Mutating a nanobody against a MarR family regulator

The target was a DNA-binding MarR family transcriptional regulator from Pseudomonadota.

Target sequence: MTSTSTFPTVLRELLRTHQAFLAYAATHVHTLDLTLPQYDIIITLGDTPGMTFKKLGEKTLITKGTLTGVISRLEDKGLVQRVASETDGRSQIVRLTATGEALYERTFPEHLVFINRIFNDYSPEDVENLESALLRLHETVTTLRSNGSGKLADETDE

Starting nanobody, numbered sequentially rather than by an antibody scheme: QVQLVESGGGLVQAGGTLKLSCAASGSIKRLNFLAWYRQAPGKQRELVASIINDDVTSYADSVKGRFTISKDNAENTLYLRMNSLKPEDTAVYYCKALRFGYGDIDSYWGQGTQVTVSS

All structures and binding effects here are computed predictions that experiments would have to confirm.

The first mutant carried F100Y, G101H and Y102V, and the result was a large loss in predicted binding relative to the starting design. In the binder's CDR3 loop, Phe100 had rested against target Ile43, Phe108 and Leu112. Binder Tyr102 had occupied a largely hydrophobic pocket lined by target Phe21, Ala25, Leu36, Ile43 and Leu61, hydrogen bonding to His111 and, through its backbone, to Asp40. Valine was probably too short for this pocket, but the mutant could not be placed reliably on the target.

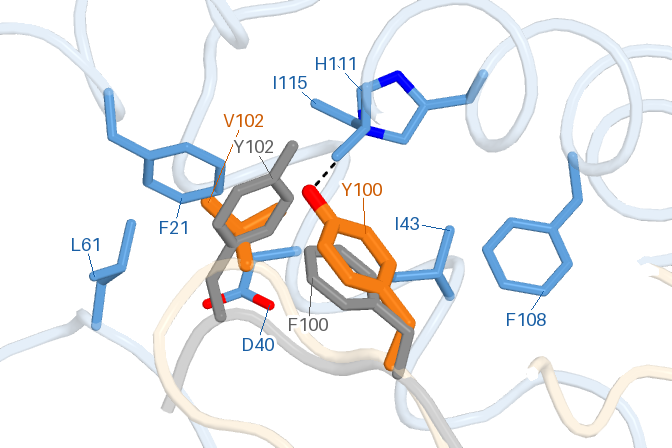
Y102V and F100Y near target Phe21, Ile43 and Phe108, with old side chains gray, new ones orange and target residues blue. The close-ups each come from a single predicted structure, whose polar contacts are dashed; some don't hold up in repeat predictions, and the text doesn't count them.

Introducing Y102M and G103L gave much looser predicted binding. Methionine is hydrophobic but lacks tyrosine's flat ring, and leucine may have crowded the spot where binder Gly103 had grazed target Asp40, Lys59, Thr60 and Leu61. No dependable complex emerged to test either idea.

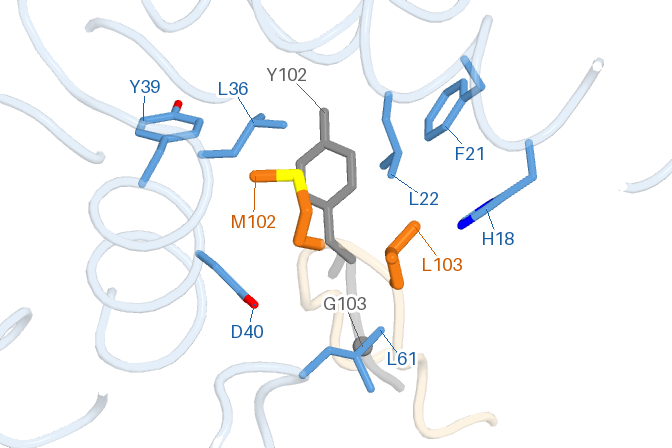
Y102M and G103L near target Phe21, Leu36 and Leu61.

V56I with Y102F likely left binding neither tighter nor looser, so the starting sequence remained the working design. Binder Phe102 kept most of the pocket contacts while losing the hydrogen bonds to target His111 and Asp40, suggesting that the ring mattered more than those bonds. In CDR2, Ile56 only brushed target Val113, as valine had.

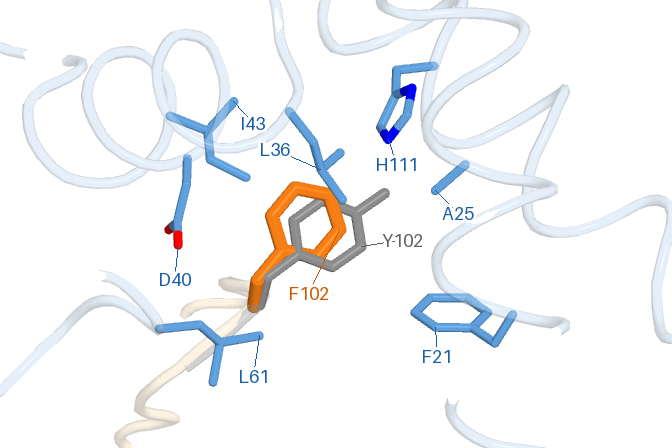
Y102F among target Phe21, Leu36, Asp40 and His111.

Given N53K, V56S and F100K, the mutant was expected to fall far short of the working design. Charges replaced binder Asn53, which had touched target Pro109, and Phe100, which had covered a hydrophobic patch. Burying lysine there would be costly, although the mutant's position was too uncertain to confirm this.

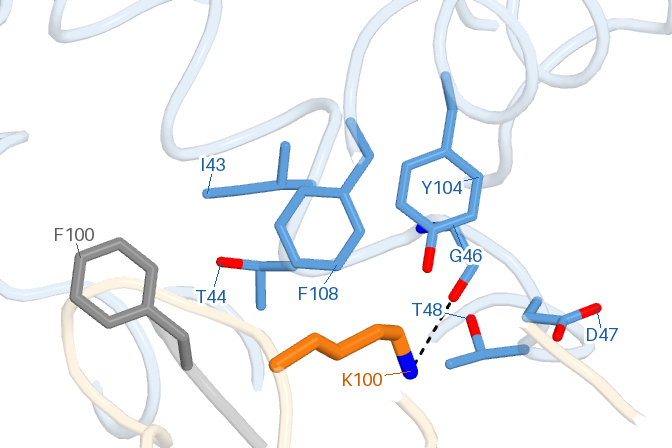
F100K near target Ile43, Asp47 and Phe108.

Carrying R30G and Y102G, the binder formed a much weaker predicted interaction, with no well-defined orientation. Glycine could presumably replace neither the ring in the pocket nor the packing of Arg30, in CDR1, against target Asp47 and Thr48.

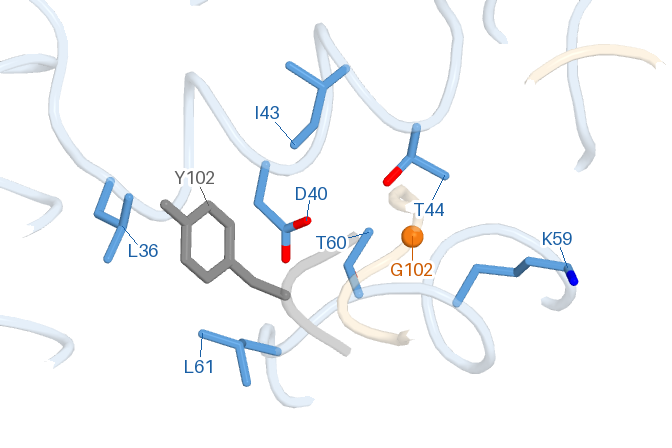
Y102G, laid onto the earlier design's pose, near target Leu36, Asp40 and Ile43.

For K29S with Y102R, the computed result was a large loss of binding. Serine could not keep the salt bridge from binder Lys29 to target Asp47, and arginine probably suited the greasy pocket poorly. The new contacts could not be established.

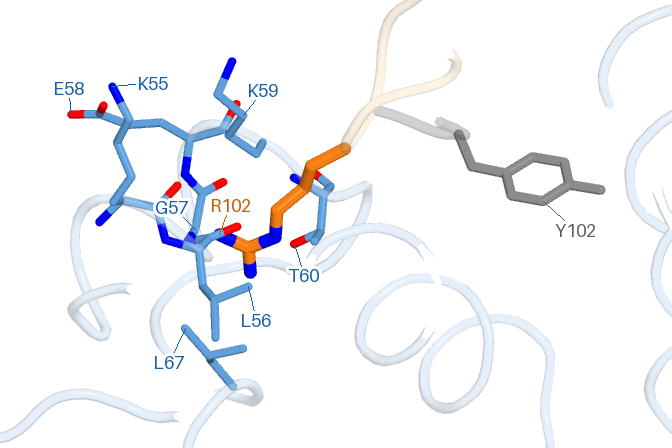
Y102R, laid onto the earlier design's pose, near target Leu56, Lys59 and Thr60.

Introducing N32D and Y102G greatly loosened modelled binding and left no trustworthy complex. Besides removing the ring, it put a negative charge where binder Asn32 had leaned on target Phe108 and Leu112. Either mutation could have hurt.

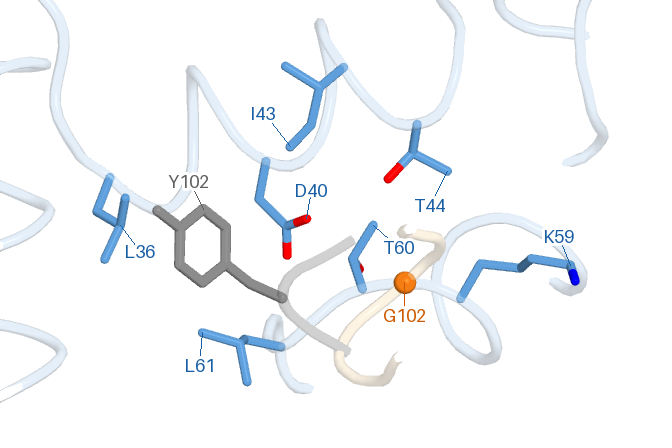
Y102G, overlaid on the earlier design's pose, beside target Asp40, Ile43 and Leu61.

K29R, G101L and Y102K likely made the nanobody a far looser binder. Arginine preserved the charge at binder position 29, so the likelier causes were lysine replacing the pocket ring and added bulk where Gly101 had skimmed target Asp40 and Ile43. The binding geometry was unresolved.

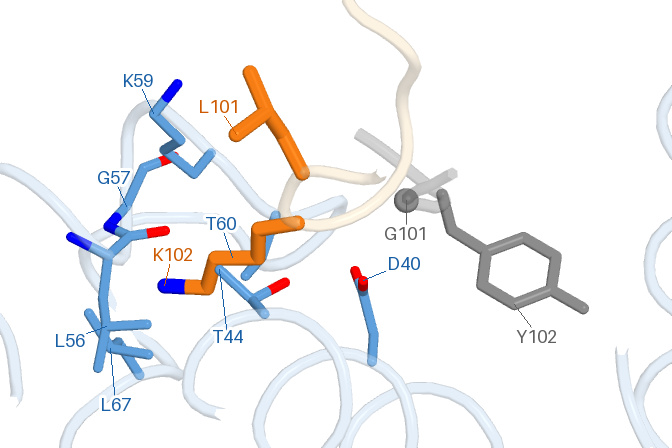
Y102K and G101L, laid onto the earlier design's pose, near target Asp40, Thr44 and Lys59.

Given R99T and Y102V, the mutant was expected to bind far less well, and it found no convincing placement. Binder Arg99 had hydrogen bonded to the target backbone at Ile43, Thr44 and Gly46. Threonine probably lacked that reach, but the simultaneous loss of Tyr102 obscured its effect.

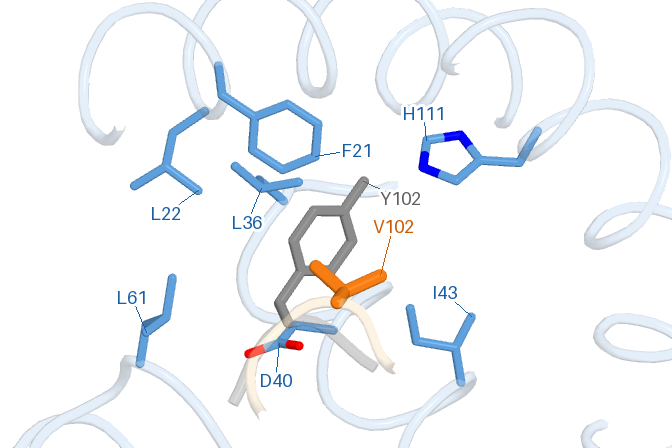
Y102V among target Phe21, Leu36, Ile43 and His111.

Carrying I52A and G101K, the binder formed a stronger predicted interaction and became the working design. Binder Ala52 gave up isoleucine's contact with target Leu112, while Lys101 lay against target Thr44 despite the like charge of Lys59 nearby. The whole nanobody shifted: its Arg30 gained a salt bridge and its Gln1 a backbone hydrogen bond to target Asp47, and its Lys29 reached target Pro109. Binder Asn32, Asn53 and Arg99 lost some contacts. The gain may have come from this repositioning, and neither mutation could be credited alone.

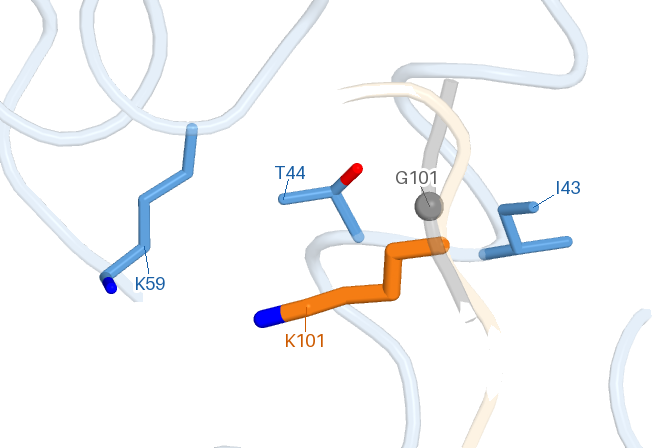
G101K beside target Ile43, Thr44 and Lys59.

For R30H with N53I, the result was a gain in predicted binding, and both mutations were kept. Binder His30 traded arginine's salt bridge for hydrogen bonds to target Asp47, Tyr104 and Glu105, while staying against Phe108 and Pro109. A compact polar ring seemed well suited to this mixed surface. Binder Ile53 settled onto target Leu112, Val113 and Asn116, a mostly hydrophobic stretch that asparagine had hardly reached. Elsewhere, binder Arg99 gained a salt bridge to target Asp47, while binder Gln1 and Asp104 lost their bonds to target Asp47 and Lys59, respectively.

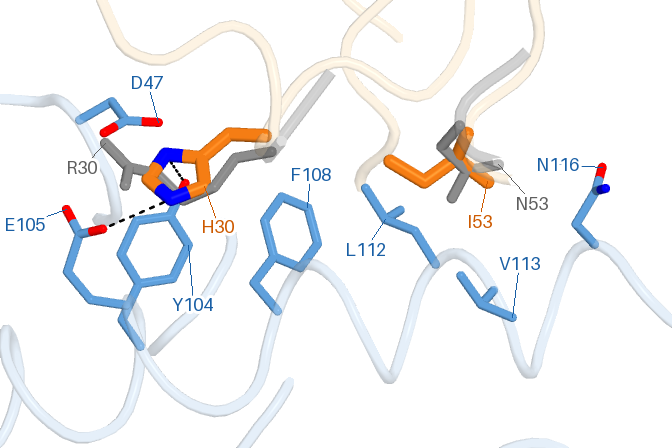
R30H and N53I with target Asp47, Tyr104, Glu105, Leu112 and Val113.

Introducing F100Y and K101R gave much looser predicted binding, conservative though both looked. A hydroxyl may have been unwelcome where binder Phe100 met target Ile43 and Leu112, or the larger arginine may have fitted badly near target Lys59. Without a reliable structure, the cause stayed open.

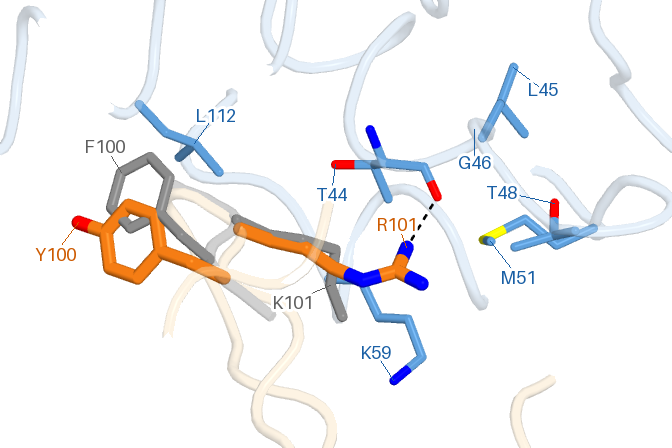
K101R and F100Y near target Thr44, Lys59 and Leu112.

K29N with I105L likely made binding neither tighter nor looser, and the pair was not adopted. Binder Asn29 touched target Pro109 as lysine had, and binder position 105 made no lasting contact before or after. A restored salt bridge from binder Asp104 to target Lys59 brought no evident net benefit.

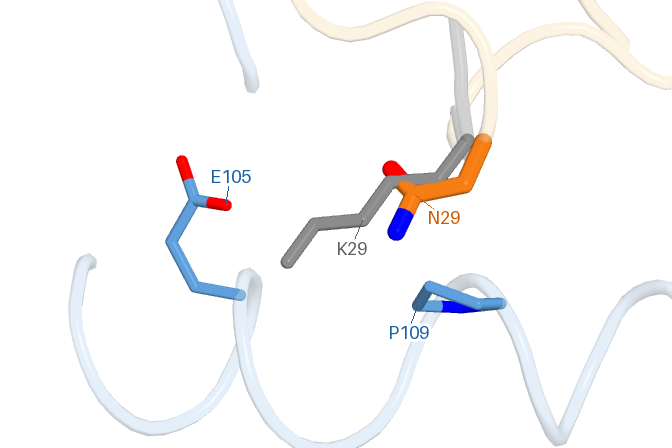
K29N beside target Glu105 and Pro109.

Given H30R and Y102R, the mutant was expected to fall far below the working design, and its orientation was uncertain. Earlier working designs had accommodated Arg30, so replacing the binder's pocket ring with a charged chain was probably the greater harm.

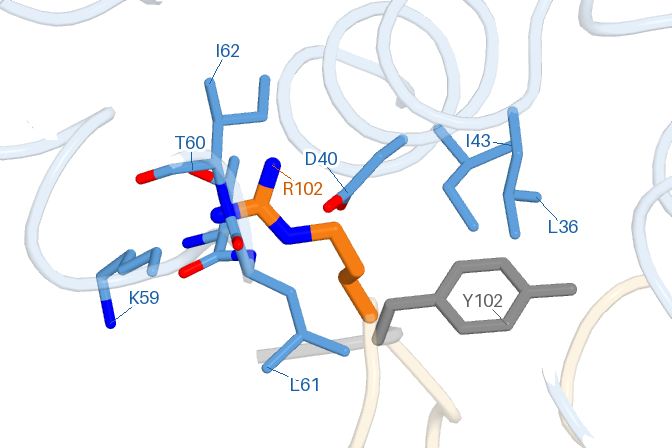
Y102R, laid onto the earlier design's pose, near target Leu36, Asp40 and Leu61.

Carrying L31S and D54Y, the binder formed a far weaker modelled interaction. Its Ser31 lost leucine's faint contact with target Leu112, and its Tyr54 exchanged aspartate's hydrogen bond to target Asn116 for packing against Val113. That bond may have mattered, or Leu31 may have supported CDR1, but the contacts did not readily explain so large a drop.

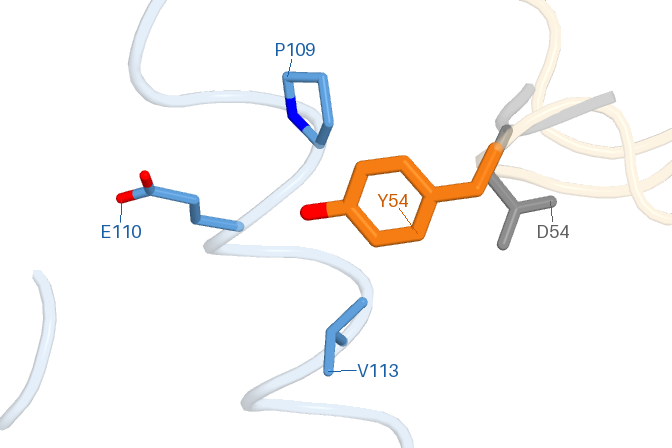
D54Y near target Pro109, Glu110 and Val113, with the old binder laid onto the new pose.

For L31F with D104L, the result was a loss in predicted binding. Both binder positions stayed marginal, grazing target Leu112 and Lys59, respectively. However, binder Arg99 lost hydrogen bonds to target Tyr104 and the backbone of Ile43 and Gly46. This suggested an indirect disturbance of CDR3 that its new contacts with target Phe108 and Ile43 did not offset.

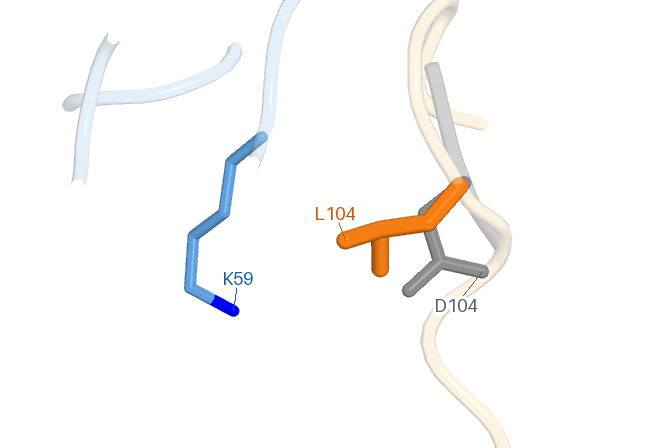
D104L beside target Lys59.

Introducing H30Y and D104G led to far looser computed binding. Binder Tyr30 covered much the same surface but lacked histidine's hydrogen bonds to target Asp47, Tyr104 and Glu105, and binder Arg99 lost its salt bridge to target Asp47. Packing apparently could not replace those polar bonds, although Gly104 may also have made CDR3 too flexible.

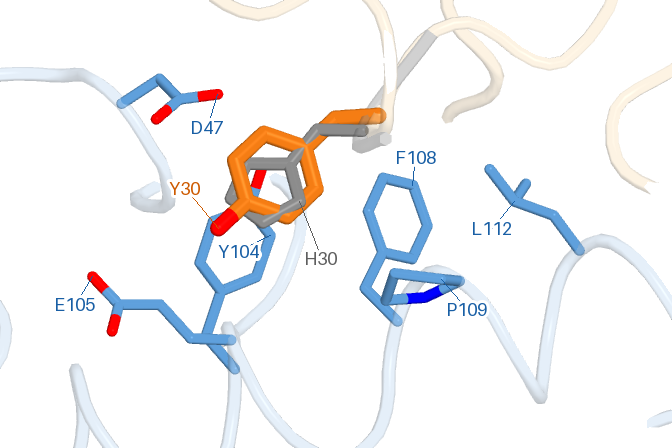
H30Y among target Asp47, Tyr104, Glu105 and Phe108.

K29N, G103S and D106E likely made the nanobody a tighter binder, and all were kept. Where glycine had made only glancing contact, binder Ser103 hydrogen bonded to the backbone of target Lys59 and nestled against Thr60 and Leu61. Binder Glu106, longer than aspartate, formed a salt bridge with that lysine. Binder Asn29 still touched target Pro109, and since K29N had changed little alongside I105L, the CDR3 mutations were the more plausible source of the gain.

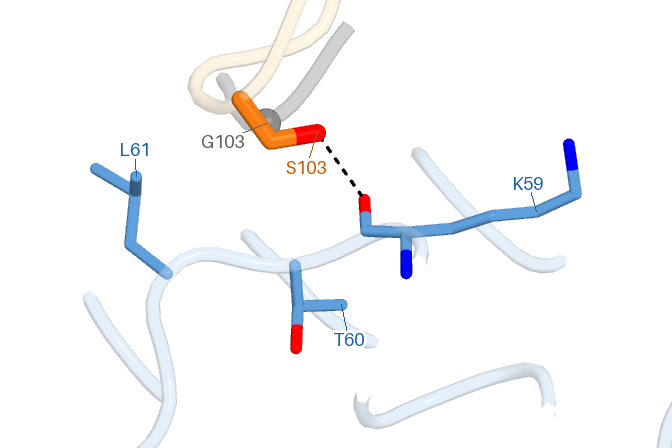
G103S beside target Lys59, Thr60 and Leu61.

This mutant was the best design overall, carrying K29N, R30H, I52A, N53I, G101K, G103S and D106E. It was predicted to bind far better than the start, with a confidently modelled interface.

Final sequence: QVQLVESGGGLVQAGGTLKLSCAASGSINHLNFLAWYRQAPGKQRELVASIAIDDVTSYADSVKGRFTISKDNAENTLYLRMNSLKPEDTAVYYCKALRFKYSDIESYWGQGTQVTVSS

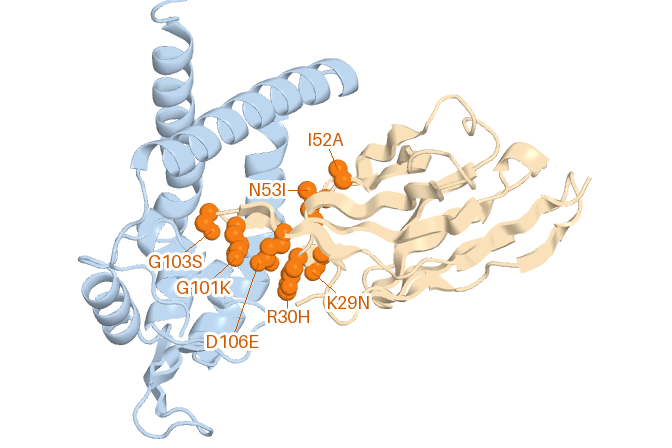
The whole final complex, with the target pale blue, the binder pale orange and side chains that differ from the start as orange spheres.

The predictions favored a binder with aromatic anchors in CDR3: Phe100 against target Phe21, Ile43 and Leu112, and tyrosine or phenylalanine at 102 in the pocket around target Leu36, Ile43 and Leu61. Around target Asp47 and Tyr104 they favored hydrogen-bonding partners, supplied by binder His30 and Arg99. They also favored a hydrophobic side chain at binder position 53 against target Leu112 and Val113, and a small polar one at 103 and a long acidic one at 106 to engage target Lys59. Binder position 29 accepted lysine or asparagine.

The clearest thing to avoid was a nonaromatic residue at binder position 102: every such mutant was predicted to bind far worse, though each carried other mutations. With the same caveat, the predictions favored leaving binder His30, Leu31, Asp54, Phe100 and Asp104 alone, and building contacts around an intact aromatic core.